Editing a minibinder against CutA

The target was CutA, a bacterial divalent-cation tolerance protein. The binding site lay along one of its helices and the loop that follows, with a second helix alongside, and consisted of a small hydrophobic patch bordered by charged side chains.

Target sequence: MNALPESYVVVMTTFADDSIGKRIIESLLEKKLAACIQVLPIQSYYHWQGKIISDAEKQVMIKTKKSLYKEVEAEICLLHDYDVPEVIQLPIEIGLDAYLGWISESCGQ

Starting binder, 65 residues: QPVDFEEFNRRMIARNSGLSNDELFRLGVDAFHAMLRAGKVEVSEAKEYQKILRRLLEELERARQ

Folding the sequences together gives this model.
Amino acid sequence: MNALPESYVVVMTTFADDSIGKRIIESLLEKKLAACIQVLPIQSYYHWQGKIISDAEKQVMIKTKKSLYKEVEAEICLLHDYDVPEVIQLPIEIGLDAYLGWISESCGQ
Amino acid sequence: QPVDFEEFNRRMIARNSGLSNDELFRLGVDAFHAMLRAGKVEVSEAKEYQKILRRLLEELERARQ
Repeated sequence: MNALPESYVVVMTTFADDSIGKRIIESLLEKKLAACIQVLPIQSYYHWQGKIISDAEKQVMIKTKKSLYKEVEAEICLLHDYDVPEVIQLPIEIGLDAYLGWISESCGQ
Repeated sequence: QPVDFEEFNRRMIARNSGLSNDELFRLGVDAFHAMLRAGKVEVSEAKEYQKILRRLLEELERARQ
């Protein structure tokens, strides 16, 4: 039986406060919990206290190994100012082999 | 044997009395990761741990005035 292939994910989170976002991003990269982090400005709409409200936020996309997900989630929760931050993973079903290999090389254990 | 987050962090703070609150916070965050890797805590406990750590550091800040 061959060794199981590496699994890769995109972890998603958001933030509104740029200082919080910067702290999360820098910490994940410093700890090698992520290979690449991309940030997109977004407008979020959701129900809050009986009303539909909206906020300007940033969507964060974190390229990493599935094996690191729990540490990524923990770091986001530990540093985030939200009580219940968005933290989900999207599996990368397929990708350019060299790019996926680079994710592995850029992340630690 | 669940980890007592308050006792753990009070000991960590006491051992490291020369560090700033920012440095103590990062040390506490790194300790949670070590416990997570060791299977002593679950990722779902991260927010509770963070709240306890922040509260203790606020107490320390007031005591240092």

Every structure and every effect on binding described here was predicted by computer, and none was measured.

The binder met the site with its second and third helices. Its Val29, Phe32, Ala46 and Tyr49 gathered around target Leu78, while its polar residues reached toward target Lys31, Glu71, Glu75 and the loop from His80 to Asp83. A script chose the edits, and each mutant was built from and compared with the working design, meaning the best one so far.

The first mutant combined Phe25Leu in helix 2 with Arg54Lys in helix 3, and it scored below the starting design. Phe25 had rested against target Leu79, whereas the smaller leucine only grazed target Arg23. Arg54 had sat near that same arginine, positive beside positive, and the lysine made no lasting contact. Lost packing may have outweighed any relief from repulsion, but the edits were not tested separately. Neither was kept.

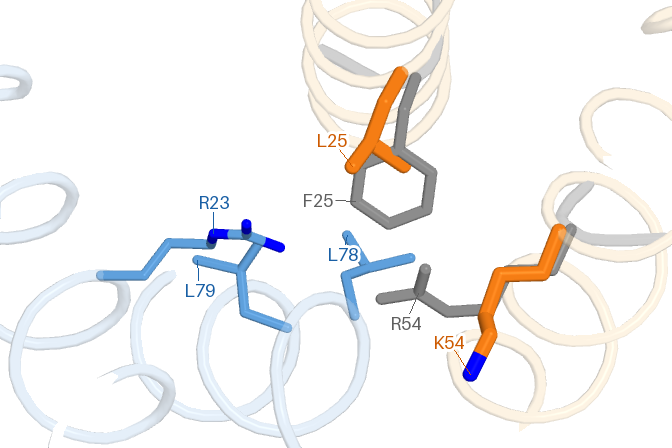
Phe25Leu and Arg54Lys near target Arg23, Leu78 and Leu79, with old side chains in gray, new ones in orange and target residues in blue. The close-ups each come from a single predicted structure, whose polar contacts are dashed; the text counts only contacts that most of the models share.

Lys47Leu with Gln50Val, both in helix 3, was predicted to be very harmful. Lys47 had hydrogen-bonded to the target backbone at Cys77, His80 and Tyr82, and Gln50 at Leu78 and His80. Leucine and valine side chains cannot form such bonds, which probably explains why this mutant could not be placed reliably on the target.

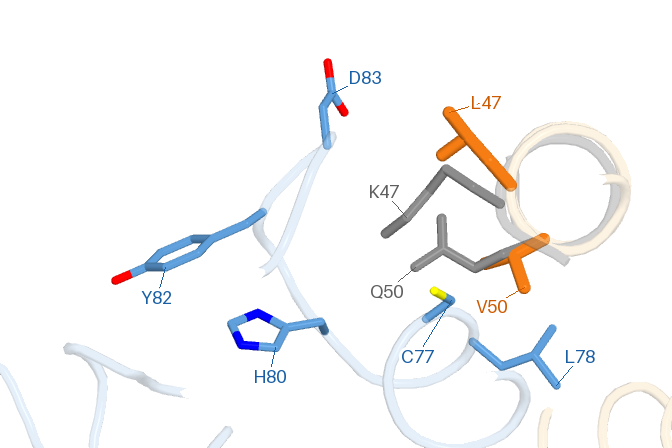
Lys47Leu and Gln50Val, overlaid on the earlier design's pose, with target Cys77, Leu78, His80, Tyr82 and Asp83.

Tyr49Arg, also in helix 3, scored far below the working design. The tyrosine had lain against target Leu78, and with arginine there the binding arrangement became uncertain. A flexible, charged side chain was presumably a poor substitute for an aromatic ring beside a leucine.

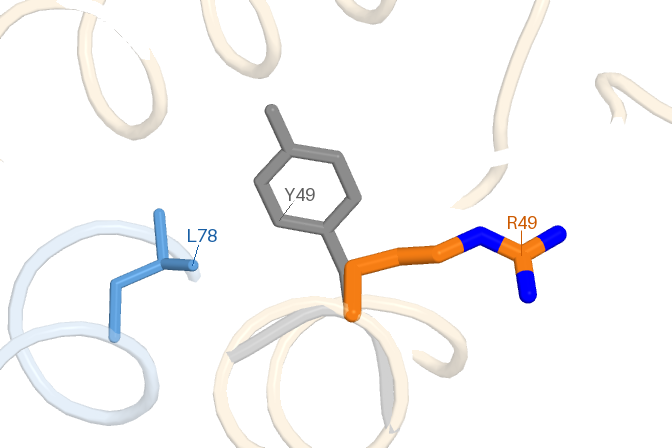
Tyr49Arg beside target Leu78.

Pairing Phe25Met with His33Asn in helix 2 was predicted to do serious harm. Phe25 had covered target Leu79, while His33 had touched target Glu71, Ala74 and Glu75 and hydrogen-bonded to Glu75. No dependable complex emerged. Asparagine may be too short to reach that glutamate, although the lost phenyl ring could also have been responsible.

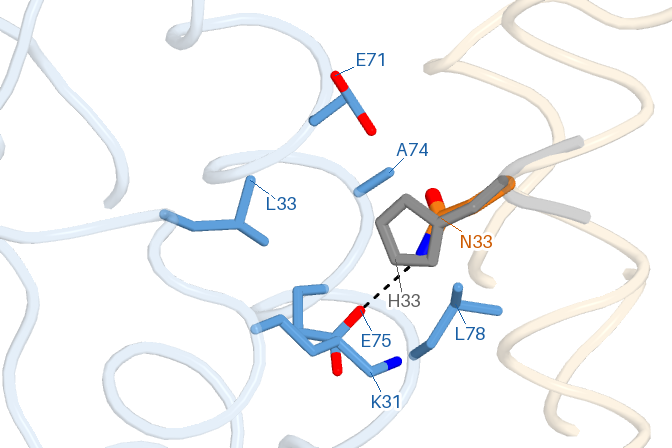
His33Asn among target residues including Glu71, Ala74 and Glu75.

With Arg37Lys in helix 2, the binder scored below the working design. Arginine had both leaned on target Glu71 and formed a salt bridge with it. Lysine kept the contact without the bridge, and binder Val43 and Ala46 lost their respective contacts with target Lys70 and Ala74. Charge alone seemed insufficient here, perhaps because arginine's longer reach and forked tip fit the carboxylate better.

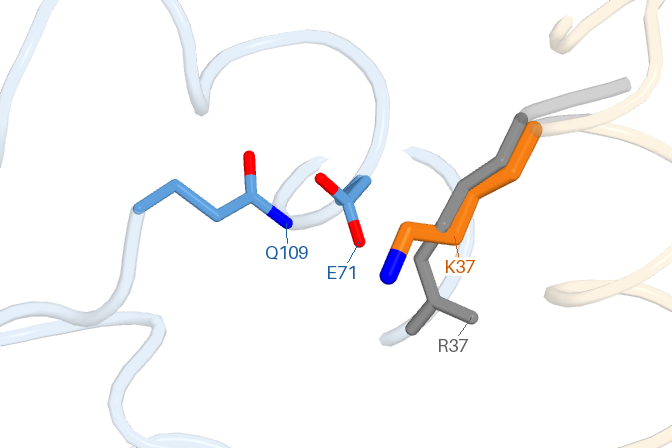
Arg37Lys with target Glu71 and Gln109.

A mutant carrying His33Arg in helix 2 and Val43Trp in helix 3 scored far below the working design. His33 had bonded to target Glu75, and Val43 had nestled against target Lys70, Glu73 and Ala74. Both replacements are bulkier, so crowding is plausible, but the modelled complex was too uncertain to show what either one touched.

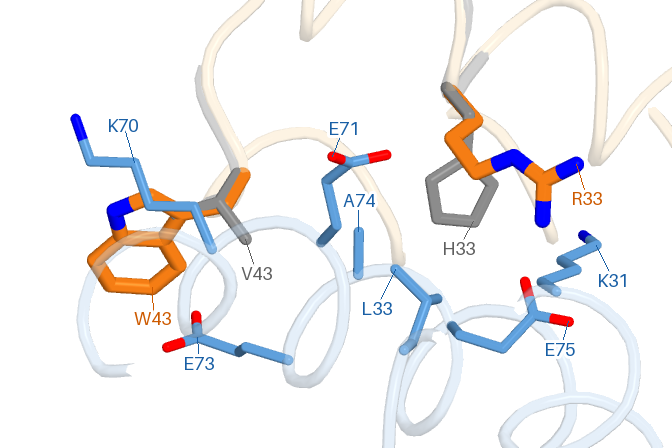
His33Arg and Val43Trp, overlaid on the earlier design's pose, near target Lys70, Glu71, Glu73, Ala74 and Glu75.

On its own, Gln50Ala was predicted to be strongly harmful. Alanine still touched target Leu78, but the hydrogen bonds to the backbone of Leu78 and His80 disappeared, as did the contact between binder Ala46 and target Ala74. Binder Arg54 picked up a bond to the Leu78 backbone, evidently without making up the loss. This suggested that much of the glutamine's value lay in its amide.

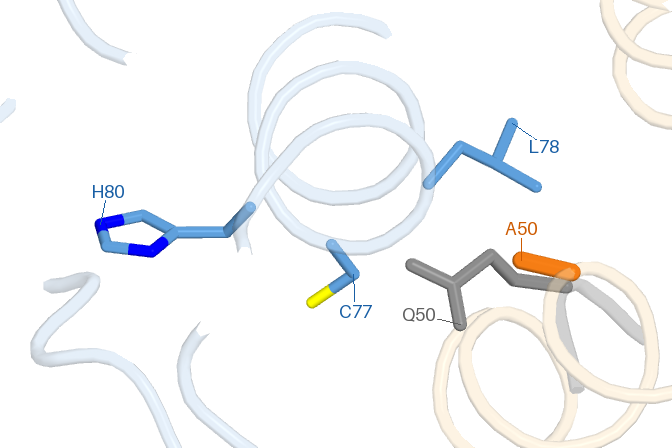
Gln50Ala with target Cys77, Leu78 and His80.

Asp30Thr in helix 2, together with Gln50Phe, scored far below the working design. The first edit removed the charge that had paired with target Lys31, and the second put a large ring where the amide had bonded to the target backbone. No trustworthy placement was found. Given the alanine result, losing Gln50 may have been enough, so the cost of Asp30Thr remained unknown.

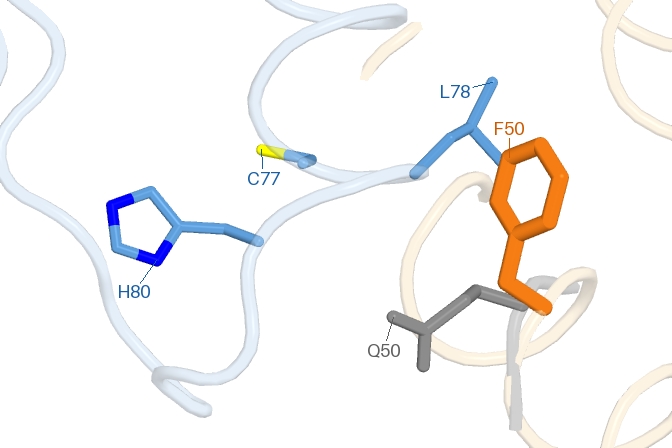
Gln50Phe, overlaid on the earlier design's pose, with target Cys77, Leu78 and His80.

Arg26Asp, a charge reversal in helix 2, was predicted to be helpful. The arginine had only brushed target Ser27, while the aspartate formed a salt bridge with target Arg23. This flank of the site presents both Arg23 and Lys31, so an acidic side chain probably suited it better than another positive one. The mutant became the working design.

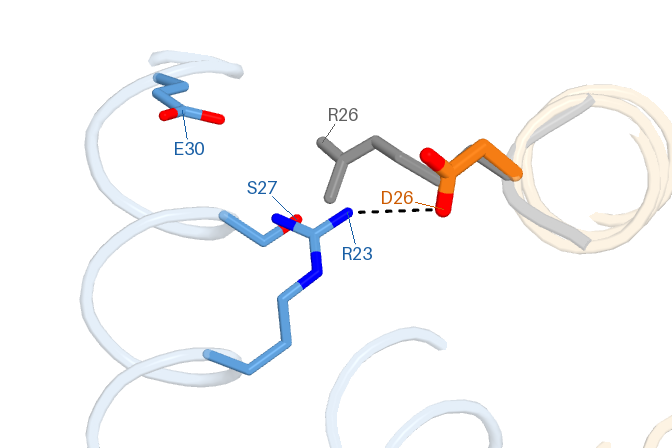
Arg26Asp with target Arg23, Ser27 and Glu30.

Next came Phe32Tyr and Leu36Phe in helix 2, which together scored far below the new working design. Phe32 had touched target Ala74 and Leu78, but tyrosine held only Leu78. At position 36, phenylalanine reached target Lys70 as well as Glu71, and binder Val29 gained a contact with target Leu79. A hydroxyl may be unwelcome in this hydrophobic patch, but the contacts did not explain so large a drop.

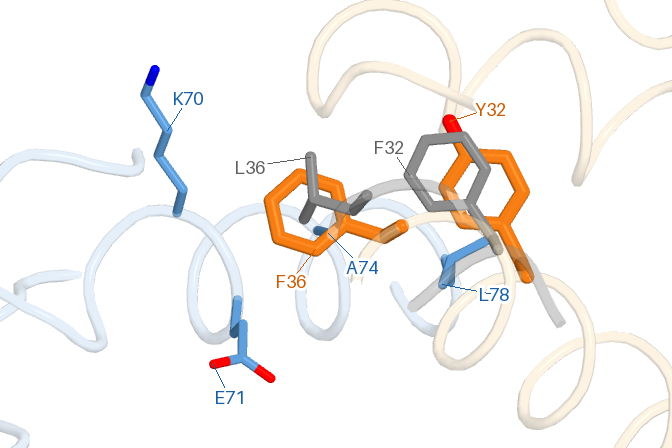
Phe32Tyr and Leu36Phe with target Lys70, Glu71, Ala74 and Leu78.

His33Gln in helix 2, combined with Glu58Ala in helix 3, scored above the working design. Glutamine preserved histidine's hydrogen bond to target Glu75 and its contact with Glu71, and added a bond to the Glu71 backbone. Position 58 had no persistent contact before or after. The extra bond is a reasonable explanation, though no mutant separated the two edits. Both were carried forward.

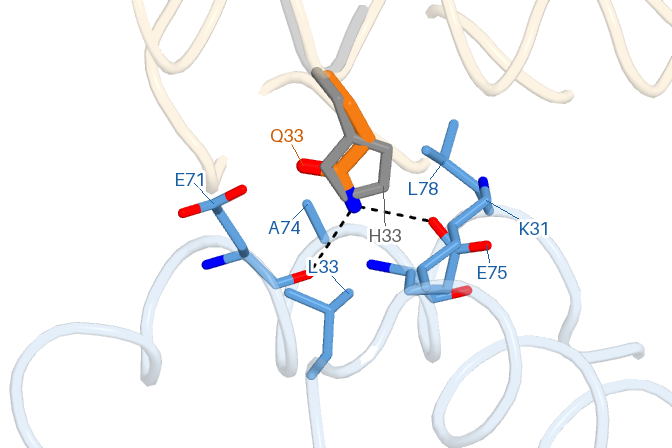
His33Gln among target residues including Glu71, Ala74 and Glu75.

The helix 3 edits Val43Lys and Ala46Leu were together predicted to be highly harmful. Val43 had fitted against target Lys70, Glu73 and Ala74, and Ala46 against Ala74 and Leu78. The mutant had no well-defined position on the target. Larger side chains may have held the helices apart, and the new lysine may also have been repelled by target Lys70.

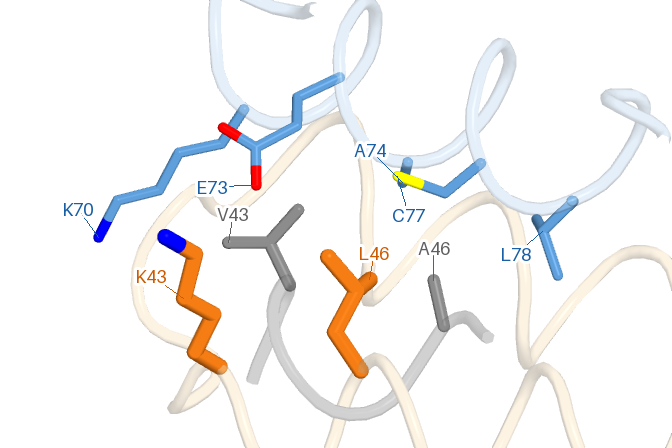
Val43Lys and Ala46Leu, overlaid on the earlier design's pose, with target Lys70, Glu73, Ala74, Cys77 and Leu78.

Val43Ala alone scored far below the working design. Where valine had sat snugly against target Lys70, Glu73 and Ala74, alanine only skimmed them. Removing two methyl groups probably left this part of the interface underfilled.

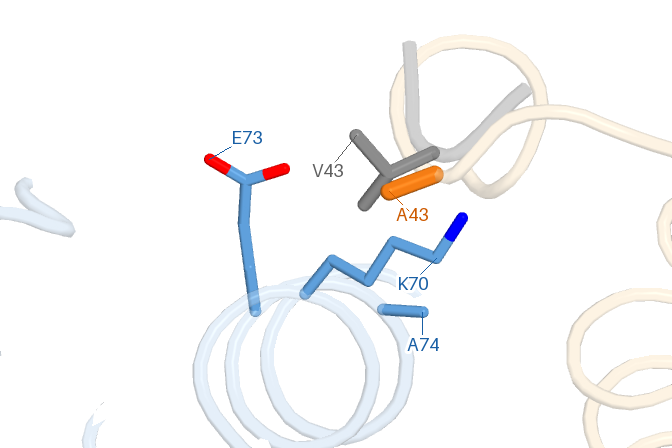
Val43Ala with target Lys70, Glu73 and Ala74.

Met12Leu in helix 1 and Asn21Ala in helix 2 were predicted to be helpful as a pair. Neither position held a steady contact with the target before or after, so the interface offered no explanation. Alanine favors helices more than asparagine does, and the binder's own fold may have benefited, but that is conjecture. Both edits joined the working design.

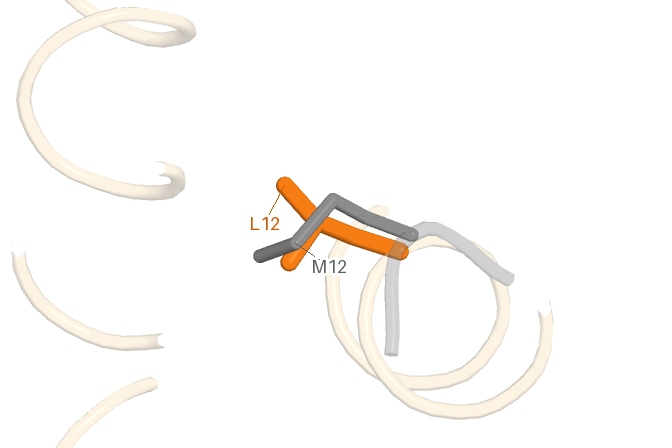
Met12Leu, with no target residue near enough to be drawn.

Reversing a charge in helix 2 with Arg37Glu gave a mutant that scored far below the working design. Arginine's salt bridge partner had been target Glu71, which a glutamate would be expected to repel. Consistent with that, no convincing complex was predicted.

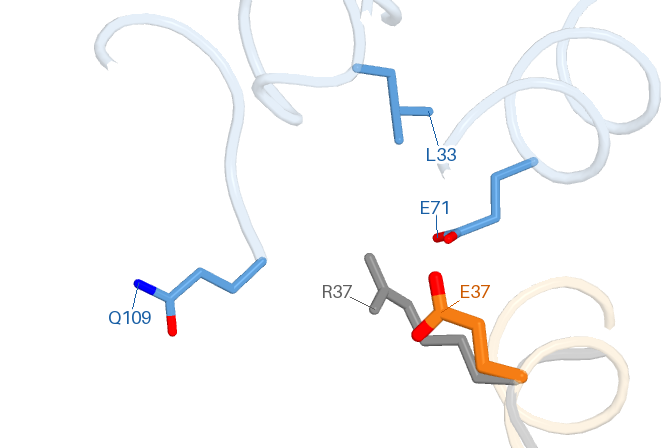
Arg37Glu, overlaid on the earlier design's pose, with target Leu33, Glu71 and Gln109.

Gln33Ile, in the same helix, was predicted to be severely harmful. Glutamine had hydrogen-bonded to target Glu75 and the Glu71 backbone, and with isoleucine the binder's placement became doubtful. A branched hydrocarbon can supply neither bond and probably left those polar groups without a partner. The edit was discarded.

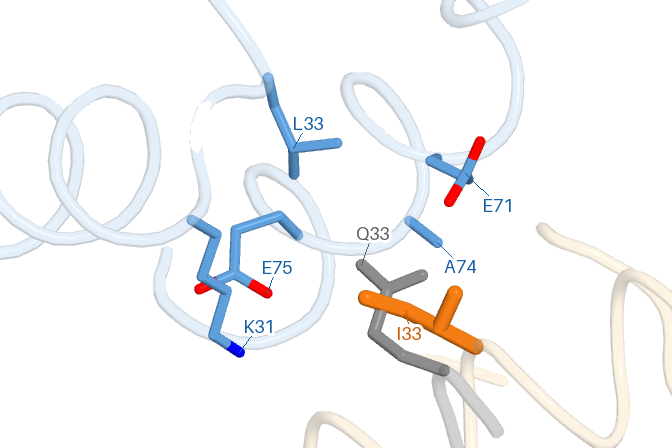
Gln33Ile among target residues including Glu71, Ala74 and Glu75.

The best design overall carried Met12Leu, Asn21Ala, Arg26Asp, His33Gln and Glu58Ala. It scored far above the start, and its interface was predicted with confidence.

Final binder: QPVDFEEFNRRLIARNSGLSADELFDLGVDAFQAMLRAGKVEVSEAKEYQKILRRLLAELERARQ

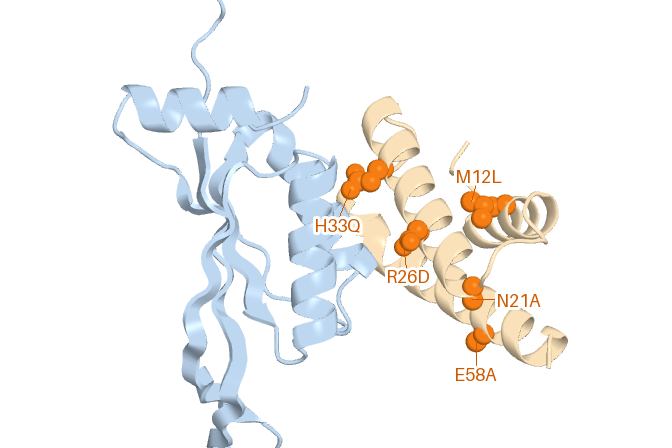
The whole final complex, with the target in pale blue, the binder in pale orange and side chains that differ from the start as orange spheres.

For this site on CutA, the predictions favored a closely fitted hydrophobic center. Binder Val29, Phe32, Ala46 and Tyr49 surrounded target Leu78, with Leu36 and Val43 continuing the packing toward target Lys70. Position 43 appeared to need a side chain of about valine's size, and position 49 did much better with an aromatic ring than with arginine.

Around that center, they favored polar side chains able to reach the target backbone: Lys47 and Gln50 where the target helix runs into its loop, and Gln33 at target Glu71, with a further bond to the Glu75 side chain. The rim called for complementary charges, with binder Asp26 and Asp30 facing target Arg23 and Lys31, and binder Arg37 and Lys51 facing target Glu71 and Asp83.

The clearest things to avoid, by these predictions, were nonpolar replacements at binder positions 33 and 50, alanine at 43, arginine at 49, and glutamate or even lysine at 37. Extra bulk at 32, 36, 43 and 46 also looked unfavorable, although those edits were only tried in pairs.